Substitutions in a minibinder for a bacterial AIG2-like protein

The target is a bacterial gamma-glutamylcyclotransferase AIG2-like domain-containing protein.

Target sequence: MLYFAYGSNMDWEQMRQRCPSAKFVSIAKLKDYRFAIARTSHSRGCGSAGVLPQAGANVWGIVYEIDAKDFGPLDAAEDFVPGRGKNSYTRRECTVYADGDEGKTFLVSLYFPEVEENPPLPNAEYKRLIVGGARHWRLPQGYVVELERMKVAKDGKGRIRR

Starting binder sequence: MSKEEMIEELEEILEDLKEASDPLTDAFLRIVRLENAVDKRLKEEGGKSEKLKKIYKLLWKADMSAFKPGSKPDDVEFIVKDILEIVKA

The predicted pose of the binder on its target:
Amino acid sequence: MLYFAYGSNMDWEQMRQRCPSAKFVSIAKLKDYRFAIARTSHSRGCGSAGVLPQAGANVWGIVYEIDAKDFGPLDAAEDFVPGRGKNSYTRRECTVYADGDEGKTFLVSLYFPEVEENPPLPNAEYKRLIVGGARHWRLPQGYVVELERMKVAKDGKGRIRR
Amino acid sequence: MSKEEMIEELEEILEDLKEASDPLTDAFLRIVRLENAVDKRLKEEGGKSEKLKKIYKLLWKADMSAFKPGSKPDDVEFIVKDILEIVKA
Repeated sequence: MLYFAYGSNMDWEQMRQRCPSAKFVSIAKLKDYRFAIARTSHSRGCGSAGVLPQAGANVWGIVYEIDAKDFGPLDAAEDFVPGRGKNSYTRRECTVYADGDEGKTFLVSLYFPEVEENPPLPNAEYKRLIVGGARHWRLPQGYVVELERMKVAKDGKGRIRR
Repeated sequence: MSKEEMIEELEEILEDLKEASDPLTDAFLRIVRLENAVDKRLKEEGGKSEKLKKIYKLLWKADMSAFKPGSKPDDVEFIVKDILEIVKA
């Protein structure tokens, strides 16, 4: 089963701990979405990543192949329970485009946030997971630069400082 | 993946680790792809090769060594050389 990671699961150590069956397939692009800090993560105590609809924008990430049994731990890490009415993230299928294989598409599962209007800032550790993963998997350099501009909470509070 | 192809890829990883560029990232990406090839070979053989199981475990250790902050190319090279000896045996 294919899973598209655009947030902290781009960190190979975290991803492998959550999903021991994970295999790298490709980097890929999700079209007509933008990366944003979209909501509170209570487990991290800071803002956490999401993808928000935006025509003409792109989100880059990692396509992993994982065994069906590893979606349980992955759902739990995203605070998603199938059939539950209130979740921090919801798993849905989308099409993504493989880089370097022109016209190649993957049907993937990914997690969409329950969006908050004024989410707190991420902390530095969370940002390091995302940026470090993006670098190690060699997402496009311009995209990595934009991720590096992510503002973080000064004291790790994940709060808006302005 | 043949024995000869595996030897070639392992030698390319060692060469990447000696380059002046970003040797740990280059090695990391090759190691991860080689892990996938070895795992596929293990599944095709019914998971019975003790040699391939050992190679897979060491590749897994090598990719984590290449990924973690503070690692040096020598740390990864040590593991990859061990794998290469096993493959050649």

All structures and binding effects described here are computed predictions, not measurements.

Do phenylalanine in place of the binder's Leu29 and tyrosine in place of its Trp60 leave the target bound more firmly? Yes, more firmly, by prediction, and this design becomes the baseline. In helix 2, Phe29 keeps leucine's contacts with target Trp137 and Arg138 and also reaches Phe24, so a larger ring may suit this partly aromatic patch. In helix 3, Tyr60 lies against target Arg16, as tryptophan did. Binder Asp22 gains a salt bridge to target Arg138, while a few other contacts lapse. Neither substitution can take sole credit.

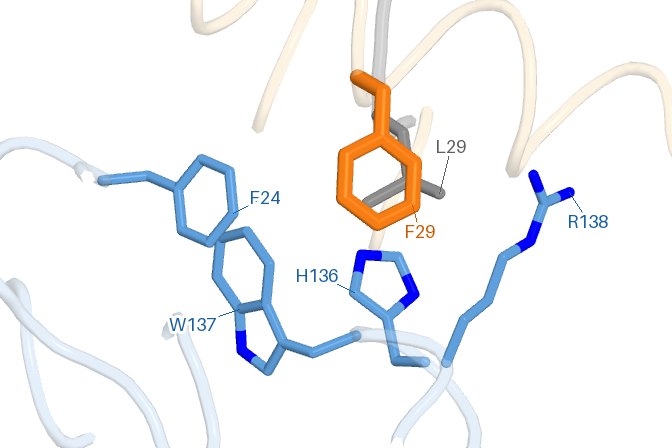
Phenylalanine (orange) in place of binder Leu29 (gray), with target Phe24, His136, Trp137 and Arg138 (blue). Throughout, dashed lines are the polar contacts of just the one model drawn; the text follows the consensus of the predictions, so the two can differ.

How does binding respond to tyrosine in place of Phe28 and glutamine in place of Arg33, both in helix 2? Predicted binding is severely impaired, and no reliable complex emerges. Phe28 nestles against target Trp12, His136 and Trp137, whereas Arg33 has no lasting target contact. An added hydroxyl may fit poorly among those rings, though the effects cannot be separated.

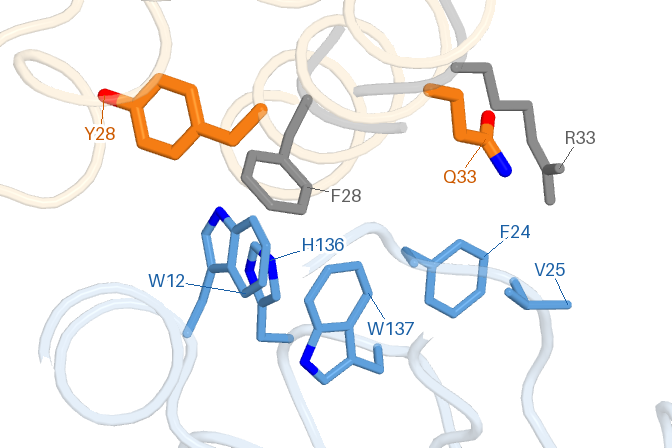
Tyrosine in place of Phe28 and glutamine in place of Arg33, with target Trp12, Phe24, His136 and Trp137.

Could glutamate in place of Asp39 and phenylalanine in place of Tyr60 give a tighter hold? No, the modelled hold is far looser, with no dependable placement. In the baseline, Asp39 of helix 2 pairs with target Lys23, and Tyr60 rests on target Arg16. Both the charge and the ring are preserved, so these contacts do not readily explain the loss.

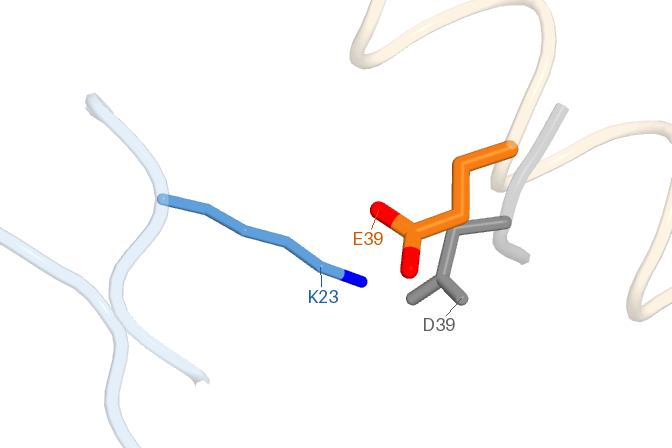
Glutamate in place of Asp39, with target Lys23.

Is the target bound more firmly with glutamate in place of Asn36 and leucine in place of Phe67? No, far less firmly in the prediction, which finds no convincing arrangement. Asn36, in helix 2, touches target Lys23 and hydrogen-bonds to the backbone of target Phe24. Phe67, in helix 3, covers target Asp11, Trp12, Glu13 and His136. Losing either the amide or the broad ring could be responsible.

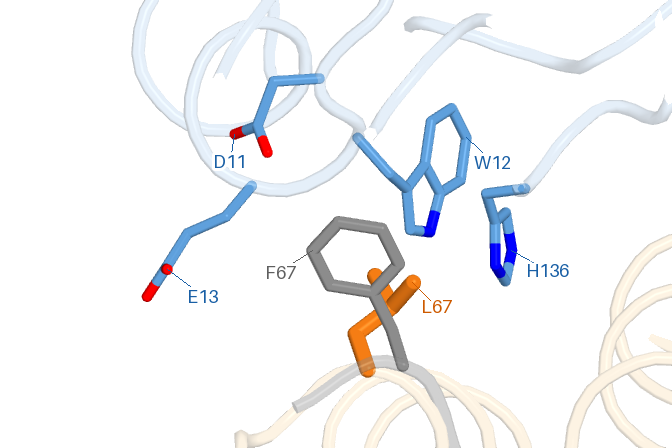
Leucine in place of Phe67, overlaid on the earlier pose, with target Asp11, Trp12, Glu13 and His136.

What follows from leucine in place of Phe29 and arginine in place of Asn36? Computed binding is much weaker, and the binder's position becomes uncertain. Leucine gives up the ring that reaches target Phe24, but the starting design docks with it. Suspicion therefore leans toward arginine, which replaces a short hydrogen-bonding group with a long positive one near target Lys23.

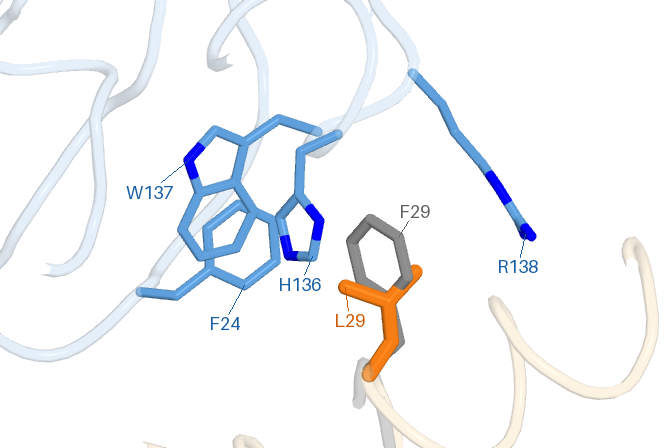
Leucine in place of Phe29, overlaid on the earlier pose, with target Phe24, Trp137 and Arg138.

Could threonine in place of Asp63 and tryptophan in place of Phe67, both in helix 3, tighten the hold? Yes, the predicted hold is far tighter, and this becomes the baseline. Thr63 keeps aspartate's packing and hydrogen bond with target Trp12, and trades the salt bridge to target Arg16 for a hydrogen bond. Trp67 leaves target Glu13 but adds Gly133, Trp137 and a hydrogen bond to Asp11. Its larger ring, which carries a donor, plausibly suits this site, although threonine may contribute too. Binder Tyr60 also gains a hydrogen bond to the backbone of target Pro20.

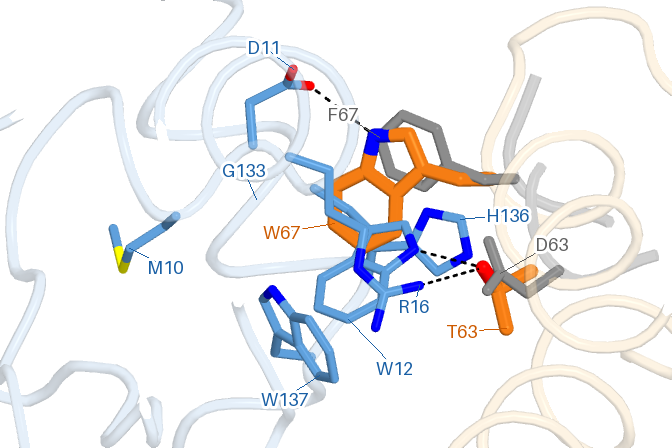
Tryptophan in place of Phe67 and threonine in place of Asp63, with target Asp11, Trp12, Arg16, Gly133, His136 and Trp137.

Does glutamate in place of Ser21, in a binder loop, leave the target bound more firmly? Yes, more firmly, as computed, and the substitution joins the baseline. Neither side chain touches the target consistently, so contacts do not explain the gain.

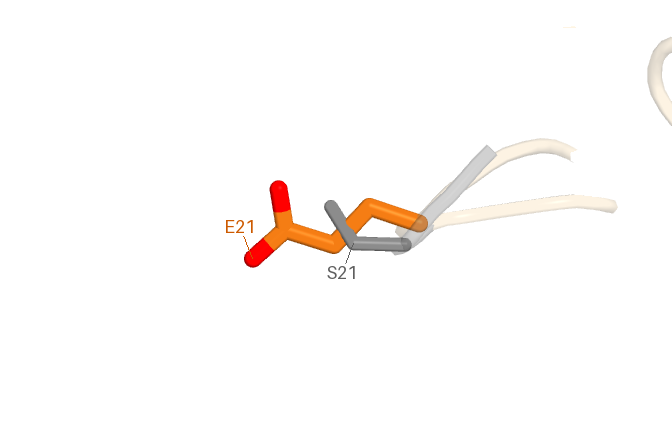
Glutamate in place of Ser21, with no target residue near enough to show.

What is the outcome of aspartate in place of Glu35, in helix 2? Predicted binding is greatly impaired. Aspartate still forms the salt bridge to target Arg16, and binder Met64 and Trp67 even gain contacts. The shorter side chain may make that bridge under strain, but the contacts show no clear cause.

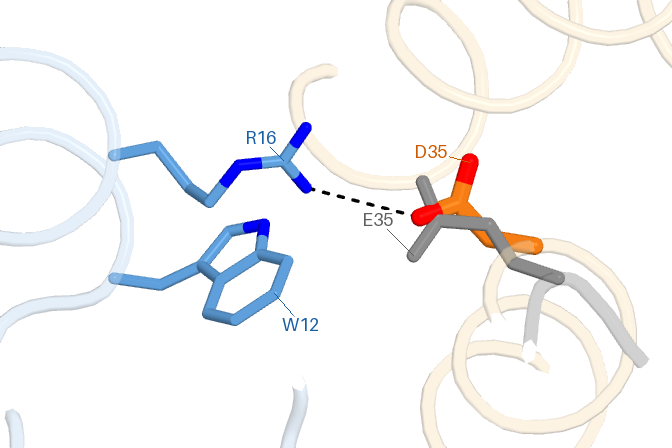
Aspartate in place of Glu35, with target Trp12 and Arg16.

Could arginine in place of Glu35 and phenylalanine in place of Trp67 give a tighter hold? No, a far looser one is predicted, with no trustworthy complex. Arginine puts a positive charge where glutamate paired with target Arg16, probably causing repulsion. Phenylalanine also lacks the donor that Trp67 offers target Asp11.

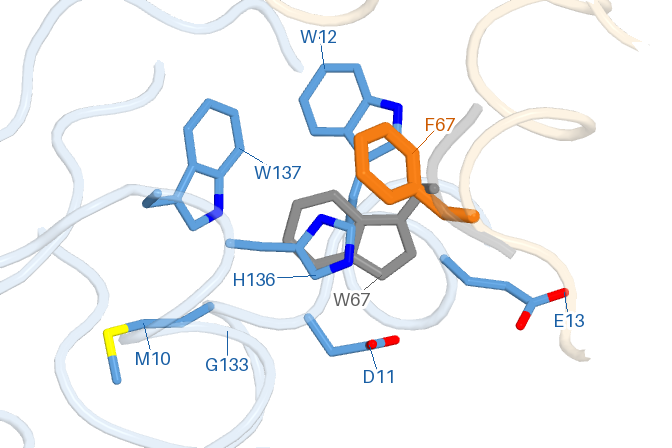
Phenylalanine in place of Trp67, overlaid on the earlier pose, with target Asp11, Trp12, Gly133, His136 and Trp137.

Do leucine in place of Met64 and glutamate in place of Pro69 leave the target bound more firmly? Yes, more firmly in the model, and both enter the baseline. Met64, in helix 3, lies against target Glu13 and Arg16, whereas leucine only grazes these and Trp12. Loop position 69 has no stable target contact with either side chain. The benefit may lie within the binder, since the interface offers no explanation.

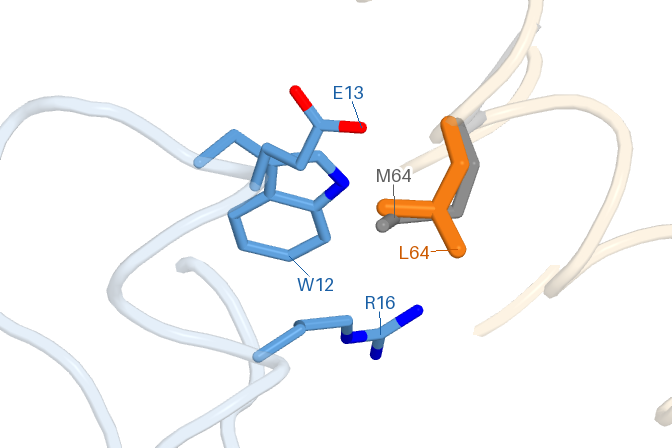
Leucine in place of Met64, with target Trp12, Glu13 and Arg16.

How does binding fare with glutamate in place of Phe28 and alanine in place of Tyr60? It is predicted to be much weaker, and the binder finds no definite seat. Glutamate brings a charge to where a ring meets target Trp12 and Trp137, which is probably costly. Alanine removes both the ring lying on target Arg16 and the hydroxyl that can bond to the Pro20 backbone.

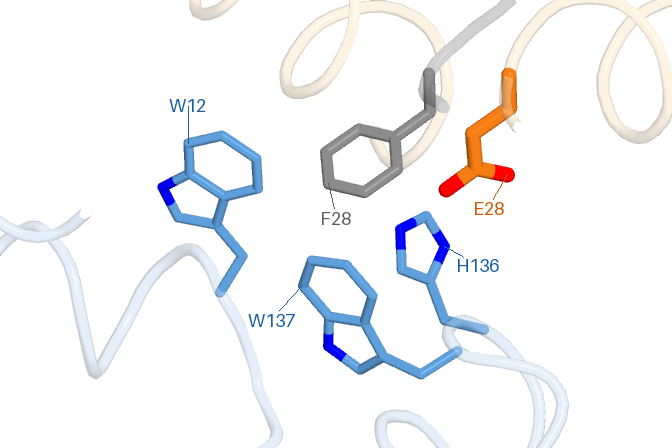
Glutamate in place of Phe28, with target Trp12, His136 and Trp137.

Could tyrosine in place of Asp26 and tryptophan in place of Phe28, both in helix 2, tighten the hold? No, the computed hold is far looser. Tyr26 touches target Arg138 but forfeits aspartate's salt bridge. Trp28 adds target His136 to its contacts with Trp12 and Trp137, yet binder Thr25, Phe29 and Asn36 each lose some packing. The missing charge, or extra bulk nudging the helix, could account for this.

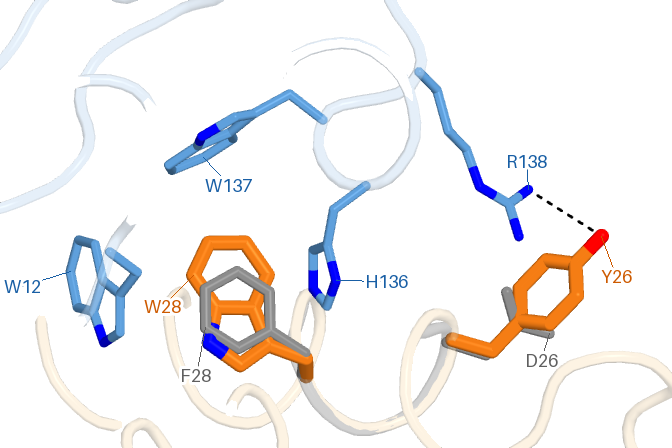
Tryptophan in place of Phe28 and tyrosine in place of Asp26, with target Trp12, His136, Trp137 and Arg138.

Is the target held more firmly with tyrosine in place of Val32 and methionine in place of Trp67? No, far less firmly, the prediction says. In helix 2, Tyr32 keeps valine's contact with target Phe24, bonds to its backbone and reaches Trp12. However, Met67 retains only target Trp12 and His136, binder Phe29 loses target Phe24 and Arg138, and binder Asp22 loses its salt bridge. Crowding at 32 and poorer coverage at 67 are both plausible causes.

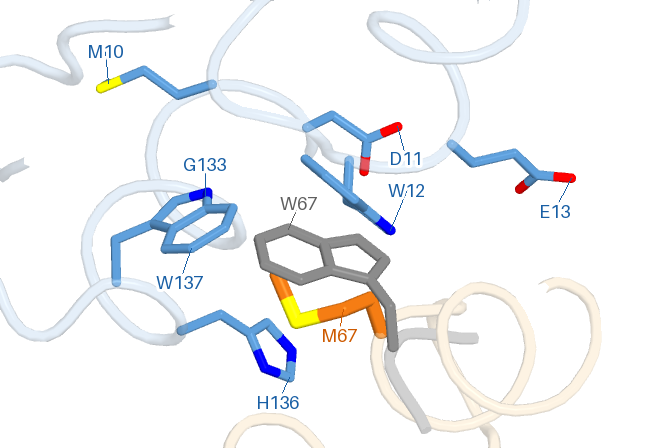
Methionine in place of Trp67, with target Asp11, Trp12, Gly133, His136 and Trp137.

What does arginine in place of Lys43, in helix 2, do to binding? Predicted binding is about unchanged, so the baseline stands. Arginine adds a salt bridge to the target's Asp67 but, like lysine, sits near the positive target Lys23. The new pairing apparently adds little.

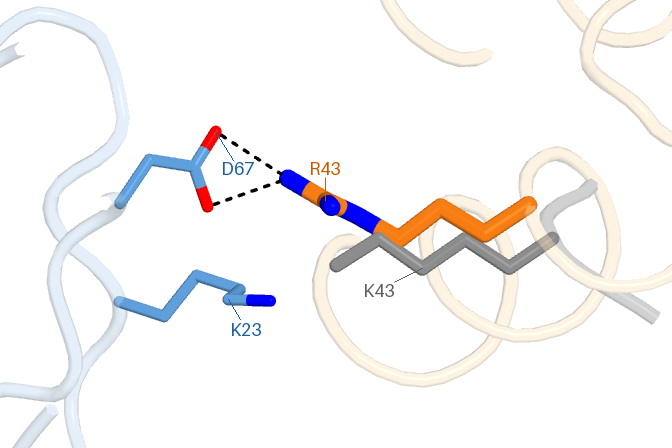
Arginine in place of Lys43, with target Lys23 and Asp67.

Could alanine in place of Glu35 and lysine in place of Tyr60 give a tighter hold? No, the expected hold is far looser, with no credible docking. Both original residues engage target Arg16. Alanine cannot form the salt bridge, and lysine swaps a ring for a like charge, so both probably make that arginine harder to accommodate.

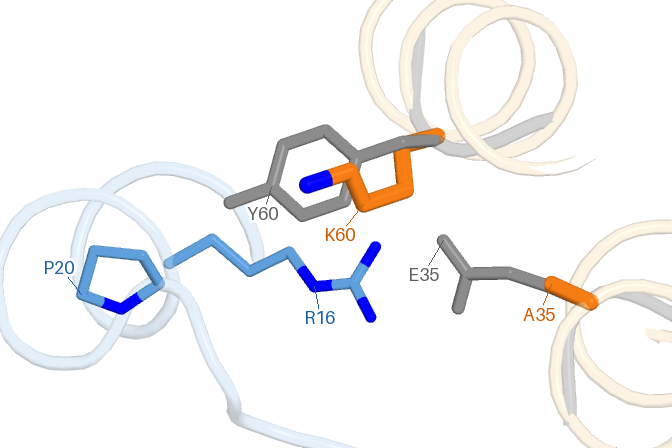
Lysine in place of Tyr60 and alanine in place of Glu35, overlaid on the earlier pose, with target Arg16 and Pro20.

Do alanine in place of Tyr60 and phenylalanine in place of Trp67 leave the target bound more firmly? No, less firmly, by prediction. Ala60 only brushes target Arg16 and loses the bond to Pro20, while binder Thr63 loses its bond to Arg16. Phe67 still rests on target Asp11, Trp12 and His136, but without the hydrogen bond or the reach to Gly133 and Trp137. This design still docks, which suggests that Arg35 and Glu28 contributed heavily to the larger losses when each accompanied one of these substitutions.

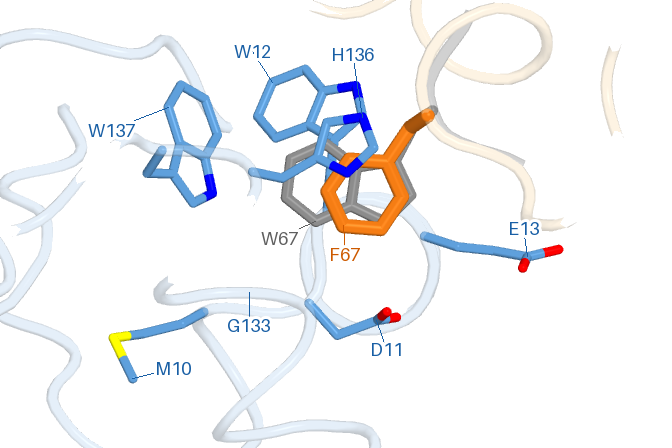
Phenylalanine in place of Trp67, with target Asp11, Trp12, Gly133, His136 and Trp137.

The best design carries Glu21, Phe29, Tyr60, Thr63, Leu64, Trp67 and Glu69. It is predicted to bind far better than the starting design, through a confidently modelled interface.

Final binder sequence: MSKEEMIEELEEILEDLKEAEDPLTDAFFRIVRLENAVDKRLKEEGGKSEKLKKIYKLLYKATLSAWKEGSKPDDVEFIVKDILEIVKA

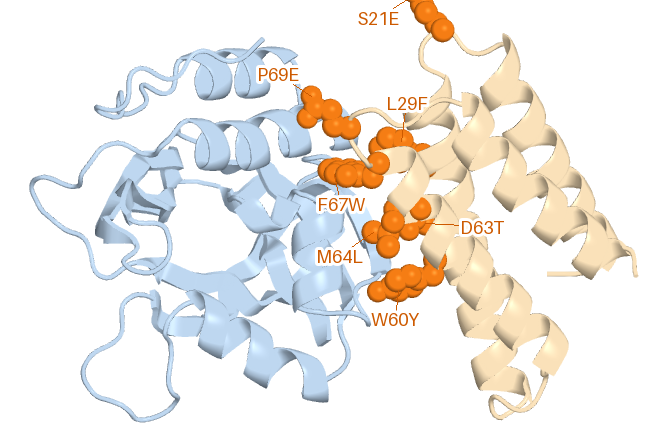
The final complex, with the target pale blue, the binder pale orange and the substituted side chains as orange spheres.

The predictions favor a binder whose helices 2 and 3 cover the target's aromatic residues: Phe28 on Trp12 and Trp137, Phe29 and a compact Val32 on Phe24, and Trp67 spanning Trp12, Gly133, His136 and Trp137 while bonding to Asp11. Around target Arg16 they favor the full length of Glu35, the ring of Tyr60 and the hydroxyl of Thr63. Binder Asp22 and Asp26 supply negative charge for target Arg138, Asp39 does so for target Lys23, and Asn36 bonds to the target's Phe24 backbone.

The predictions disfavor shortening Glu35. With less certainty, because the evidence comes from paired substitutions, they also disfavor positive charge near target Arg16, charged residues at binder position 36, loss of the acid at 26, polar or bulkier side chains at 28, and smaller ones at 60 and 67.